Substitutions in a minibinder against a Dactylosporangium protein

The target is a polyketide cyclase/dehydrase/lipid transport protein from Dactylosporangium, or possibly one domain of it.

Target sequence: MWGTRPEETALAFGGDAVVPGRAAYYRAVDVHAPAPVAFRRLCQLRVAPYSYDWIDNRGRRSPRALTPGVEDLATGQRWMTIFTLIAFVPGEQLTFRITRRDGRALFGDIVVTYVLRELGPRHCRLVAKLHLPEPRGLLEAATRPLLCAGDLVMMRRQLLNLAALAREDDQGQV

Starting binder sequence: SERDERIRSIVRDAKRSMSSIEPDDDDGFDDALERGYFSLKRNFGDLSDAQAFALAAAILLAPSEEAAEEALRLFV

Structure prediction before any mutation:
Amino acid sequence: MWGTRPEETALAFGGDAVVPGRAAYYRAVDVHAPAPVAFRRLCQLRVAPYSYDWIDNRGRRSPRALTPGVEDLATGQRWMTIFTLIAFVPGEQLTFRITRRDGRALFGDIVVTYVLRELGPRHCRLVAKLHLPEPRGLLEAATRPLLCAGDLVMMRRQLLNLAALAREDDQGQV
Amino acid sequence: SERDERIRSIVRDAKRSMSSIEPDDDDGFDDALERGYFSLKRNFGDLSDAQAFALAAAILLAPSEEAAEEALRLFV
Repeated sequence: MWGTRPEETALAFGGDAVVPGRAAYYRAVDVHAPAPVAFRRLCQLRVAPYSYDWIDNRGRRSPRALTPGVEDLATGQRWMTIFTLIAFVPGEQLTFRITRRDGRALFGDIVVTYVLRELGPRHCRLVAKLHLPEPRGLLEAATRPLLCAGDLVMMRRQLLNLAALAREDDQGQV
Repeated sequence: SERDERIRSIVRDAKRSMSSIEPDDDDGFDDALERGYFSLKRNFGDLSDAQAFALAAAILLAPSEEAAEEALRLFV
């Protein structure tokens, strides 16, 4: 639960309804920007992963400029290459599930929920809950801590990058 | 063995890097992660990109050199 506060694990996550009772990991960062600015940057996950581009984006840079149309949310959209948007609350939450075959084969049936929680006029918490797949056998159970370490590190960088871009957007407006 | 020596060397280098990184130094962590990833790819050509990344992360986060070596042995 890196960077997550105890009360944040009690938030309502869309993935809880989709895959109830699964073990989960949490990550959270402070976003020093208004909630609409932070949510707009979270929507950039539609076009790139915003994590370690040299690994998960085939060496391409995640765009720093805002992409028109990413806030036009609809279930069924493909996000972060291997995920599908399966539920959302505009301005507040996005819930994704791995649906691309190669991603499911490698990572299992991952569901991830991002919750944006407004704390003040220019301060939000961005909280992510990664709902873990059930292990498919003893080998997966033995290697699951390794895959979780990779996922947590990727998610940490992702949230930090989105937070930084949101902060830059807010600062550029003043 | 030569394989065991490579494992110990990779883990020692990763833990040495971590010892000089402040808890909030994300750039330092990312540099160590990238170095570990490419070192794993160089030394163990059969690792997929996802495996090398997950191992590099696990090695940095492991509580001890022994835990990190054990994690690496599962895959190489």

Every structure and change in binding described here is computed, not measured.

Round 1. Does the binder substitution A54N strengthen its hold on the target? Prediction: yes. In helix 3, alanine rests against target L146, while asparagine only grazes L146, L147, A149, G150 and D151. These light contacts do not clearly explain the gain. A54N enters the parent sequence, the best design so far, on which each round builds.

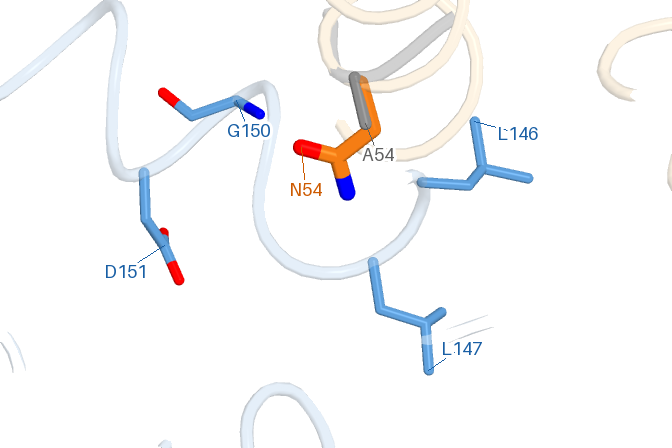
Binder A54N near target L146, L147, G150 and D151, with the old side chain gray, the new one orange and target residues blue. In every panel, a dashed line is a polar contact in that particular model; the text goes by what most predictions agree on, which may be fewer bonds.

Round 2. Is L33V/A57Y affinity-enhancing, affinity-reducing or affinity-neutral? Prediction: strongly affinity-reducing, with no reliable bound structure. In the parent, L33 in helix 2 meets target Y52, and A57 in helix 3 fits against target A149 and V153. Valine may fall short, or tyrosine may crowd a tight space.

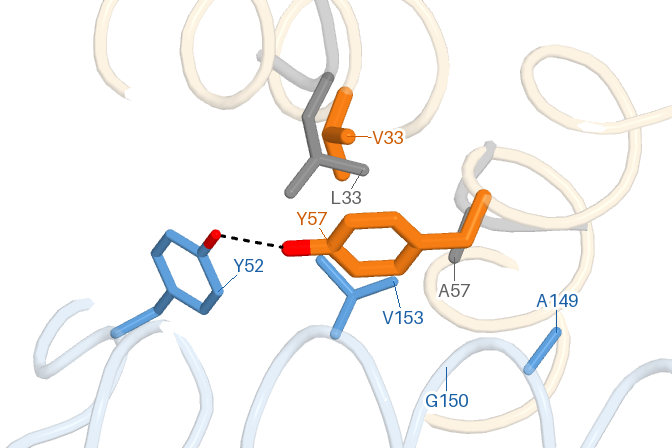
Binder L33V/A57Y with target Y52, A149, G150 and V153.

Round 3. Is F53Y/A58E favourable or unfavourable for binding? Prediction: unfavourable, and the binder's placement becomes uncertain. Parent F53 sits among target Y52, W54, I55, G150 and M154, and A58 touches target L146. Both substitutions bring polar groups to largely nonpolar surfaces, a plausible cost.

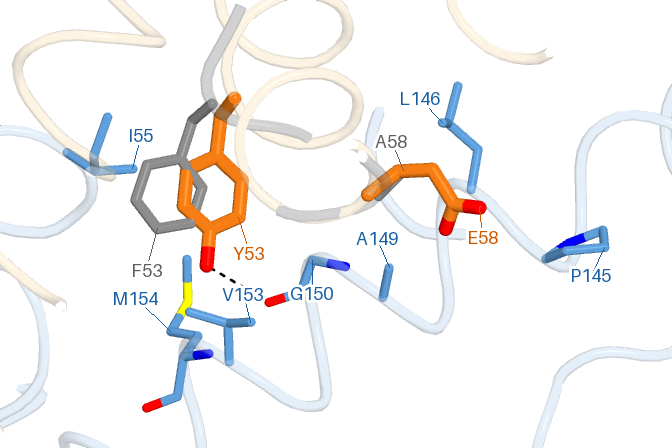
Binder F53Y/A58E with target I55, L146, G150 and M154.

Round 4. A basic question: what does F53I/N54D/A57G/F75A do to affinity? Prediction: reduces it sharply, leaving no dependable model of the complex. The binder gives up the F53 ring, the A57 methyl and the helix 4 ring, F75, that covers target L146. Aspartate at 54 might also repel target D151. No single cause can be separated out.

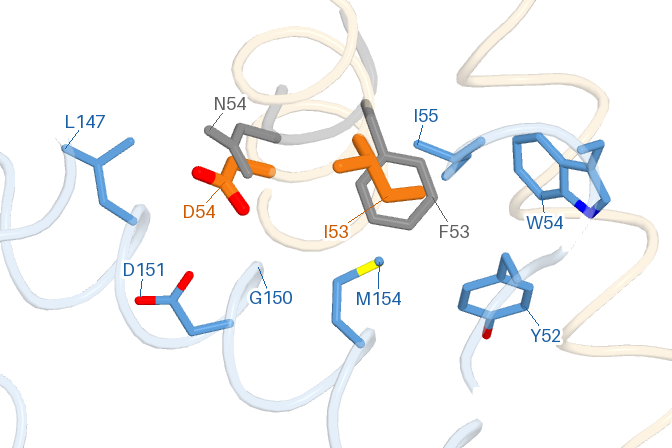
Binder F53I/N54D with target Y52, W54, I55, D151 and M154.

Round 5. How would you describe the impact of F29M/A71L on binding? Prediction: negative, most likely. F29 in helix 2 lies against target W2 and V153, whereas methionine only brushes target R156. Binder position 71 touches target L146 before and after, so losing the ring's packing is the likelier explanation.

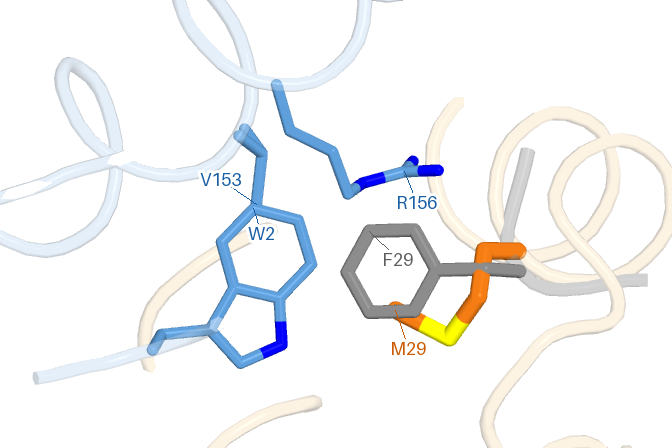
Binder F29M with target W2, V153 and R156.

Round 6. Does F29V/L33A/F53L/L74I cost us anything in binding? Prediction: yes, a great deal, and no clear binding arrangement emerges. F29, L33 and F53 all shrink, probably leaving gaps over target V153, Y52 and M154. Binder L74 makes only glancing contact with target T143 in the parent.

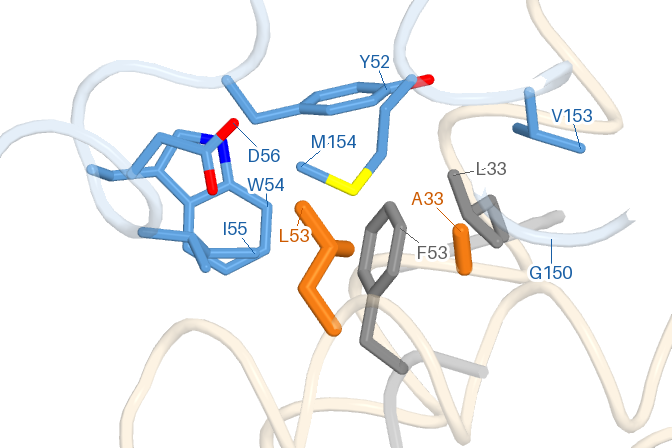
Binder F53L/L33A with target Y52, W54, I55 and M154.

Round 7. Does A57I/A58L strengthen the binder's grip? Prediction: no, binding gets much weaker, and the model cannot settle on a placement. The parent's alanines lie close to the target helix bearing L146, A149 and V153. Bulkier side chains may push the helices apart, even though they match the surface's nonpolar character.

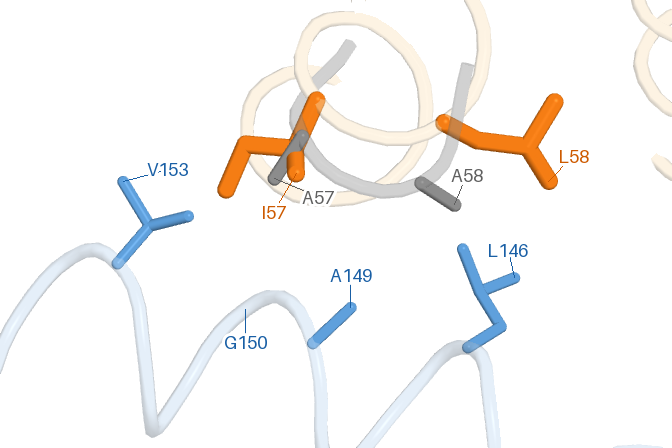
Binder A57I/A58L with target L146, A149, G150 and V153.

Round 8. How should E34R/Y37F be categorised for affinity? Prediction: affinity-enhancing. In helix 2, glutamate skims target W54, while arginine lies against it, a pairing that suits an aromatic ring. F37 keeps tyrosine's contacts with target W54 and I55 without the hydroxyl. Binder D49 gains target I55, and binder L61 loses target A149. Either substitution could be responsible, and both join the parent sequence.

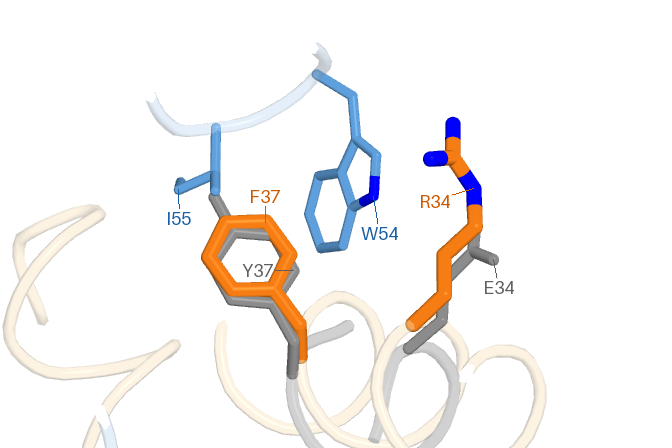
Binder E34R/Y37F with target W54 and I55.

Round 9. Is F29L/L33M favourable for binding? Prediction: unfavourable. Position 29 trades target V153 for R156, and position 33 leaves target Y52 for V153. Binder F53 loses target W54, although binder F38 picks it up and L61 regains target A149. The original pair seems to cover this patch better.

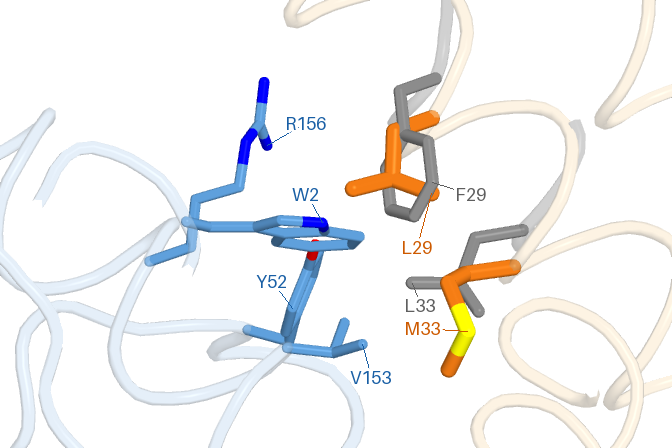
Binder F29L/L33M with target W2, Y52, V153 and R156.

Round 10. Simply put, what does F38N/F53L/A57V/L74V do to affinity? Prediction: reduces it greatly, with no trustworthy complex. Parent F38 hardly reaches target W54, and L74 has no consistent contact. Suspicion therefore falls on removing the F53 ring and adding bulk at 57, opposite target A149 and V153.

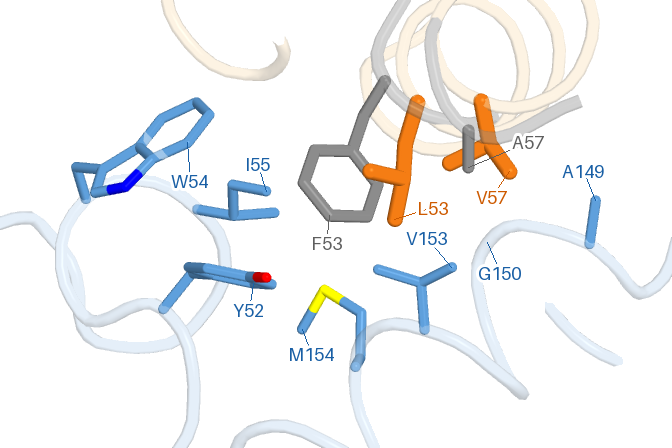
Binder F53L/A57V with target Y52, W54, A149, V153 and M154.

Round 11. What is the impact of D26H/D49R/F53Y/L61A on binding? Prediction: negative, most likely. H26 replaces a salt bridge to target R156 with a hydrogen bond and touches target W2 and L160. R49 swaps packing on target I55 for a hydrogen bond to the target's W54 backbone. Y53 hydrogen-bonds to the backbone of target G150 and M154 but loses Y52 and W54. A61 gives up target W2 and V153. The new bonds apparently do not repay the lost packing and charge pairing.

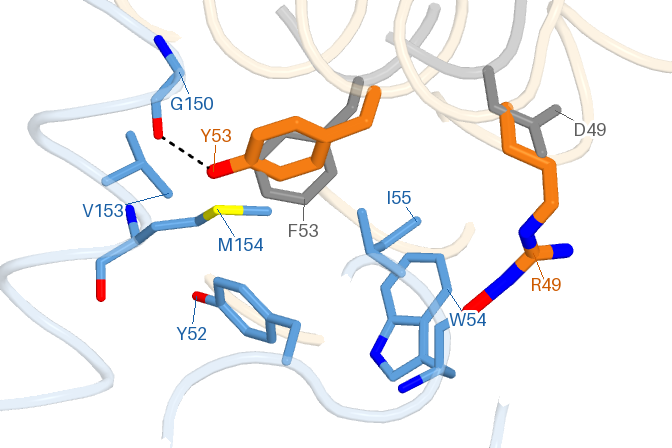
Binder F53Y/D49R with target Y52, W54, I55, G150 and M154.

Round 12. Does A68G/F75L cost us any binding? Prediction: no, it gains binding. Both lie in helix 4, where position 68 has no lasting target contact in either form. L75 keeps target L146 but releases L147. Binder L74 now meets target L146, F38 meets target W54, and L61 meets target A149. The smaller side chain may let its neighbours settle closer, though A68G could contribute. Both are carried forward.

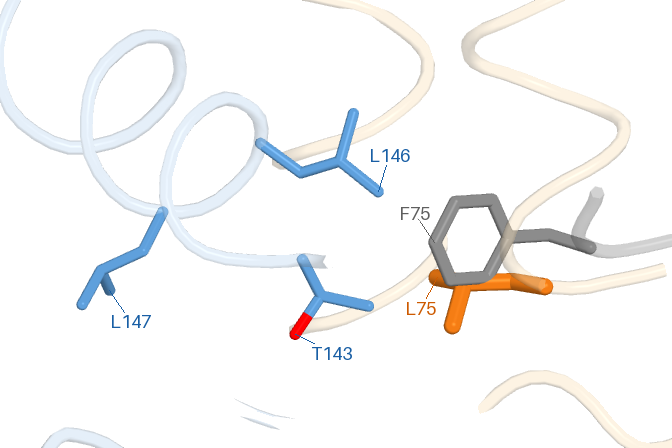
Binder F75L with target T143, L146 and L147.

Round 13. Does F37G/F53Y/N54Q/L74Y strengthen the hold on the target? Prediction: no, it weakens greatly, and the bound arrangement is unresolved. Glycine removes the ring covering target W54 and I55 and may loosen helix 2. F53 gains a hydroxyl near target G150 and M154, while N54 and L74, both against target L146, grow. Any of these could hurt.

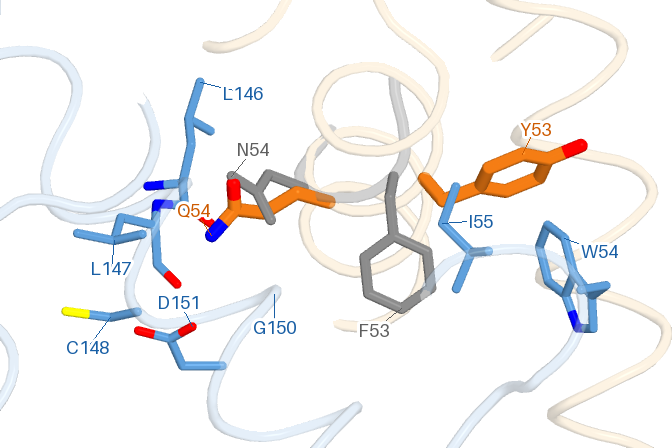
Binder F53Y/N54Q laid onto the parent's pose, with target W54, I55, L146, G150 and D151.

Round 14. Is A50F/S64D affinity-enhancing, affinity-reducing or affinity-neutral? Prediction: about neutral. In helix 3, alanine scarcely reaches target F107, while phenylalanine meets target I55, F107 and M154. Loop position 64 makes no steady contact either way, and binder F38 loses target W54. The added packing brings no net gain, so the parent sequence stays.

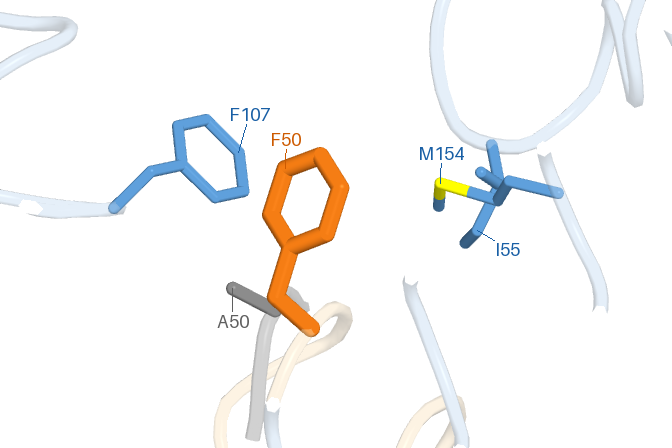
Binder A50F with target I55, F107 and M154.

Round 15. Is D46S/A50F/L55V/L74I favourable or unfavourable for binding? Prediction: favourable. F50 now lies against target I55, D56, L106, F107 and M154. V55 keeps target L146, and I74 adds target T143 to its L146 contact. Loop position 46 still has no regular contact, and binder F38 loses target W54. Fuller nonpolar packing may explain the gain, but round 14 cautions against crediting A50F alone. All four enter the parent sequence.

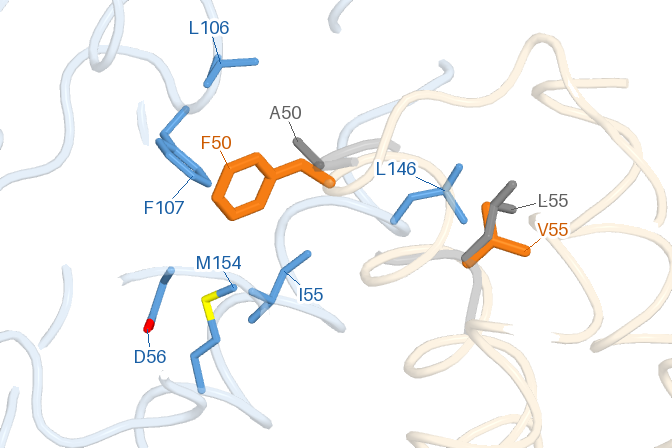
Binder A50F/L55V with target I55, D56, L106, F107, L146 and M154.

Round 16. In plain terms, what does R34W/F37Y/D49Y/A58F do to affinity? Prediction: reduces it. Positions 34, 37 and 49 keep their partners on the target's W54 and I55 patch. F58 presses on target P145, L146 and A149, where alanine only skims the last two. Meanwhile binder V55, L61 and I74 lose target L146, V153 and T143, respectively, suggesting that the ring props the surfaces apart.

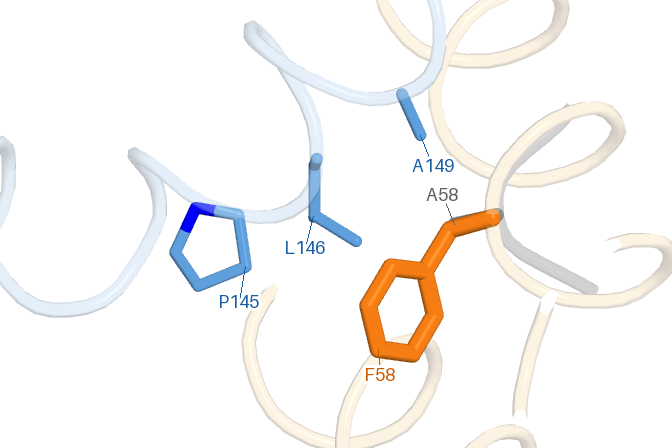
Binder A58F with target P145, L146 and A149.

The best design comes from round 15 and carries E34R/Y37F/D46S/A50F/A54N/L55V/A68G/L74I/F75L. It is predicted to bind far better than the start, with a confidently modelled interface.

Final binder sequence: SERDERIRSIVRDAKRSMSSIEPDDDDGFDDALRRGFFSLKRNFGSLSDFQAFNVAAAILLAPSEEAGEEALRILV

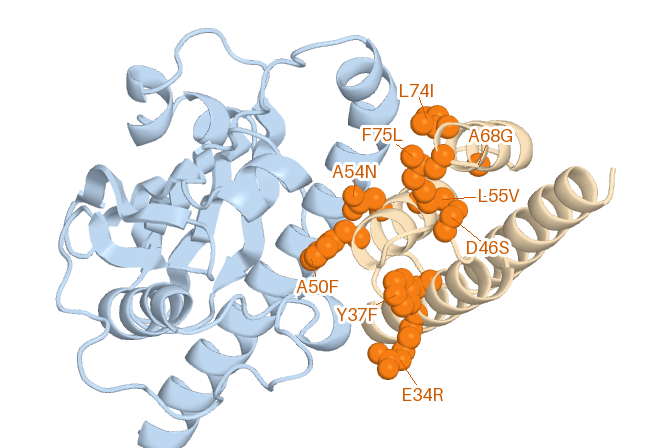
The final complex, with the target pale blue, the binder pale orange and side chains that differ from the start as orange spheres.

What does this target want from a binder? The predictions favor a close, mostly nonpolar fit. Binder F53 sits centrally among target Y52, W54, I55, G150 and M154, with F50 alongside reaching target L106 and F107. Binder R34 and F37 cover target W54, while F29 and L33 meet target V153 and Y52. Binder N54 and the aliphatic V55, I74 and L75 surround target L146, and A57 and L61 face target A149 and V153. Acidic binder D26 and D30 pair with target R156 and R157, and D30 also hydrogen-bonds to target Y52.

The predictions also favor keeping phenylalanine at binder positions 29 and 53, leucine at 33 and alanine at 57 and 58. Every variant that replaces one of these fares worse, although none is changed alone. Bulk at 57 and 58, and trading nonpolar packing for hydrogen bonds, look like the main things to avoid.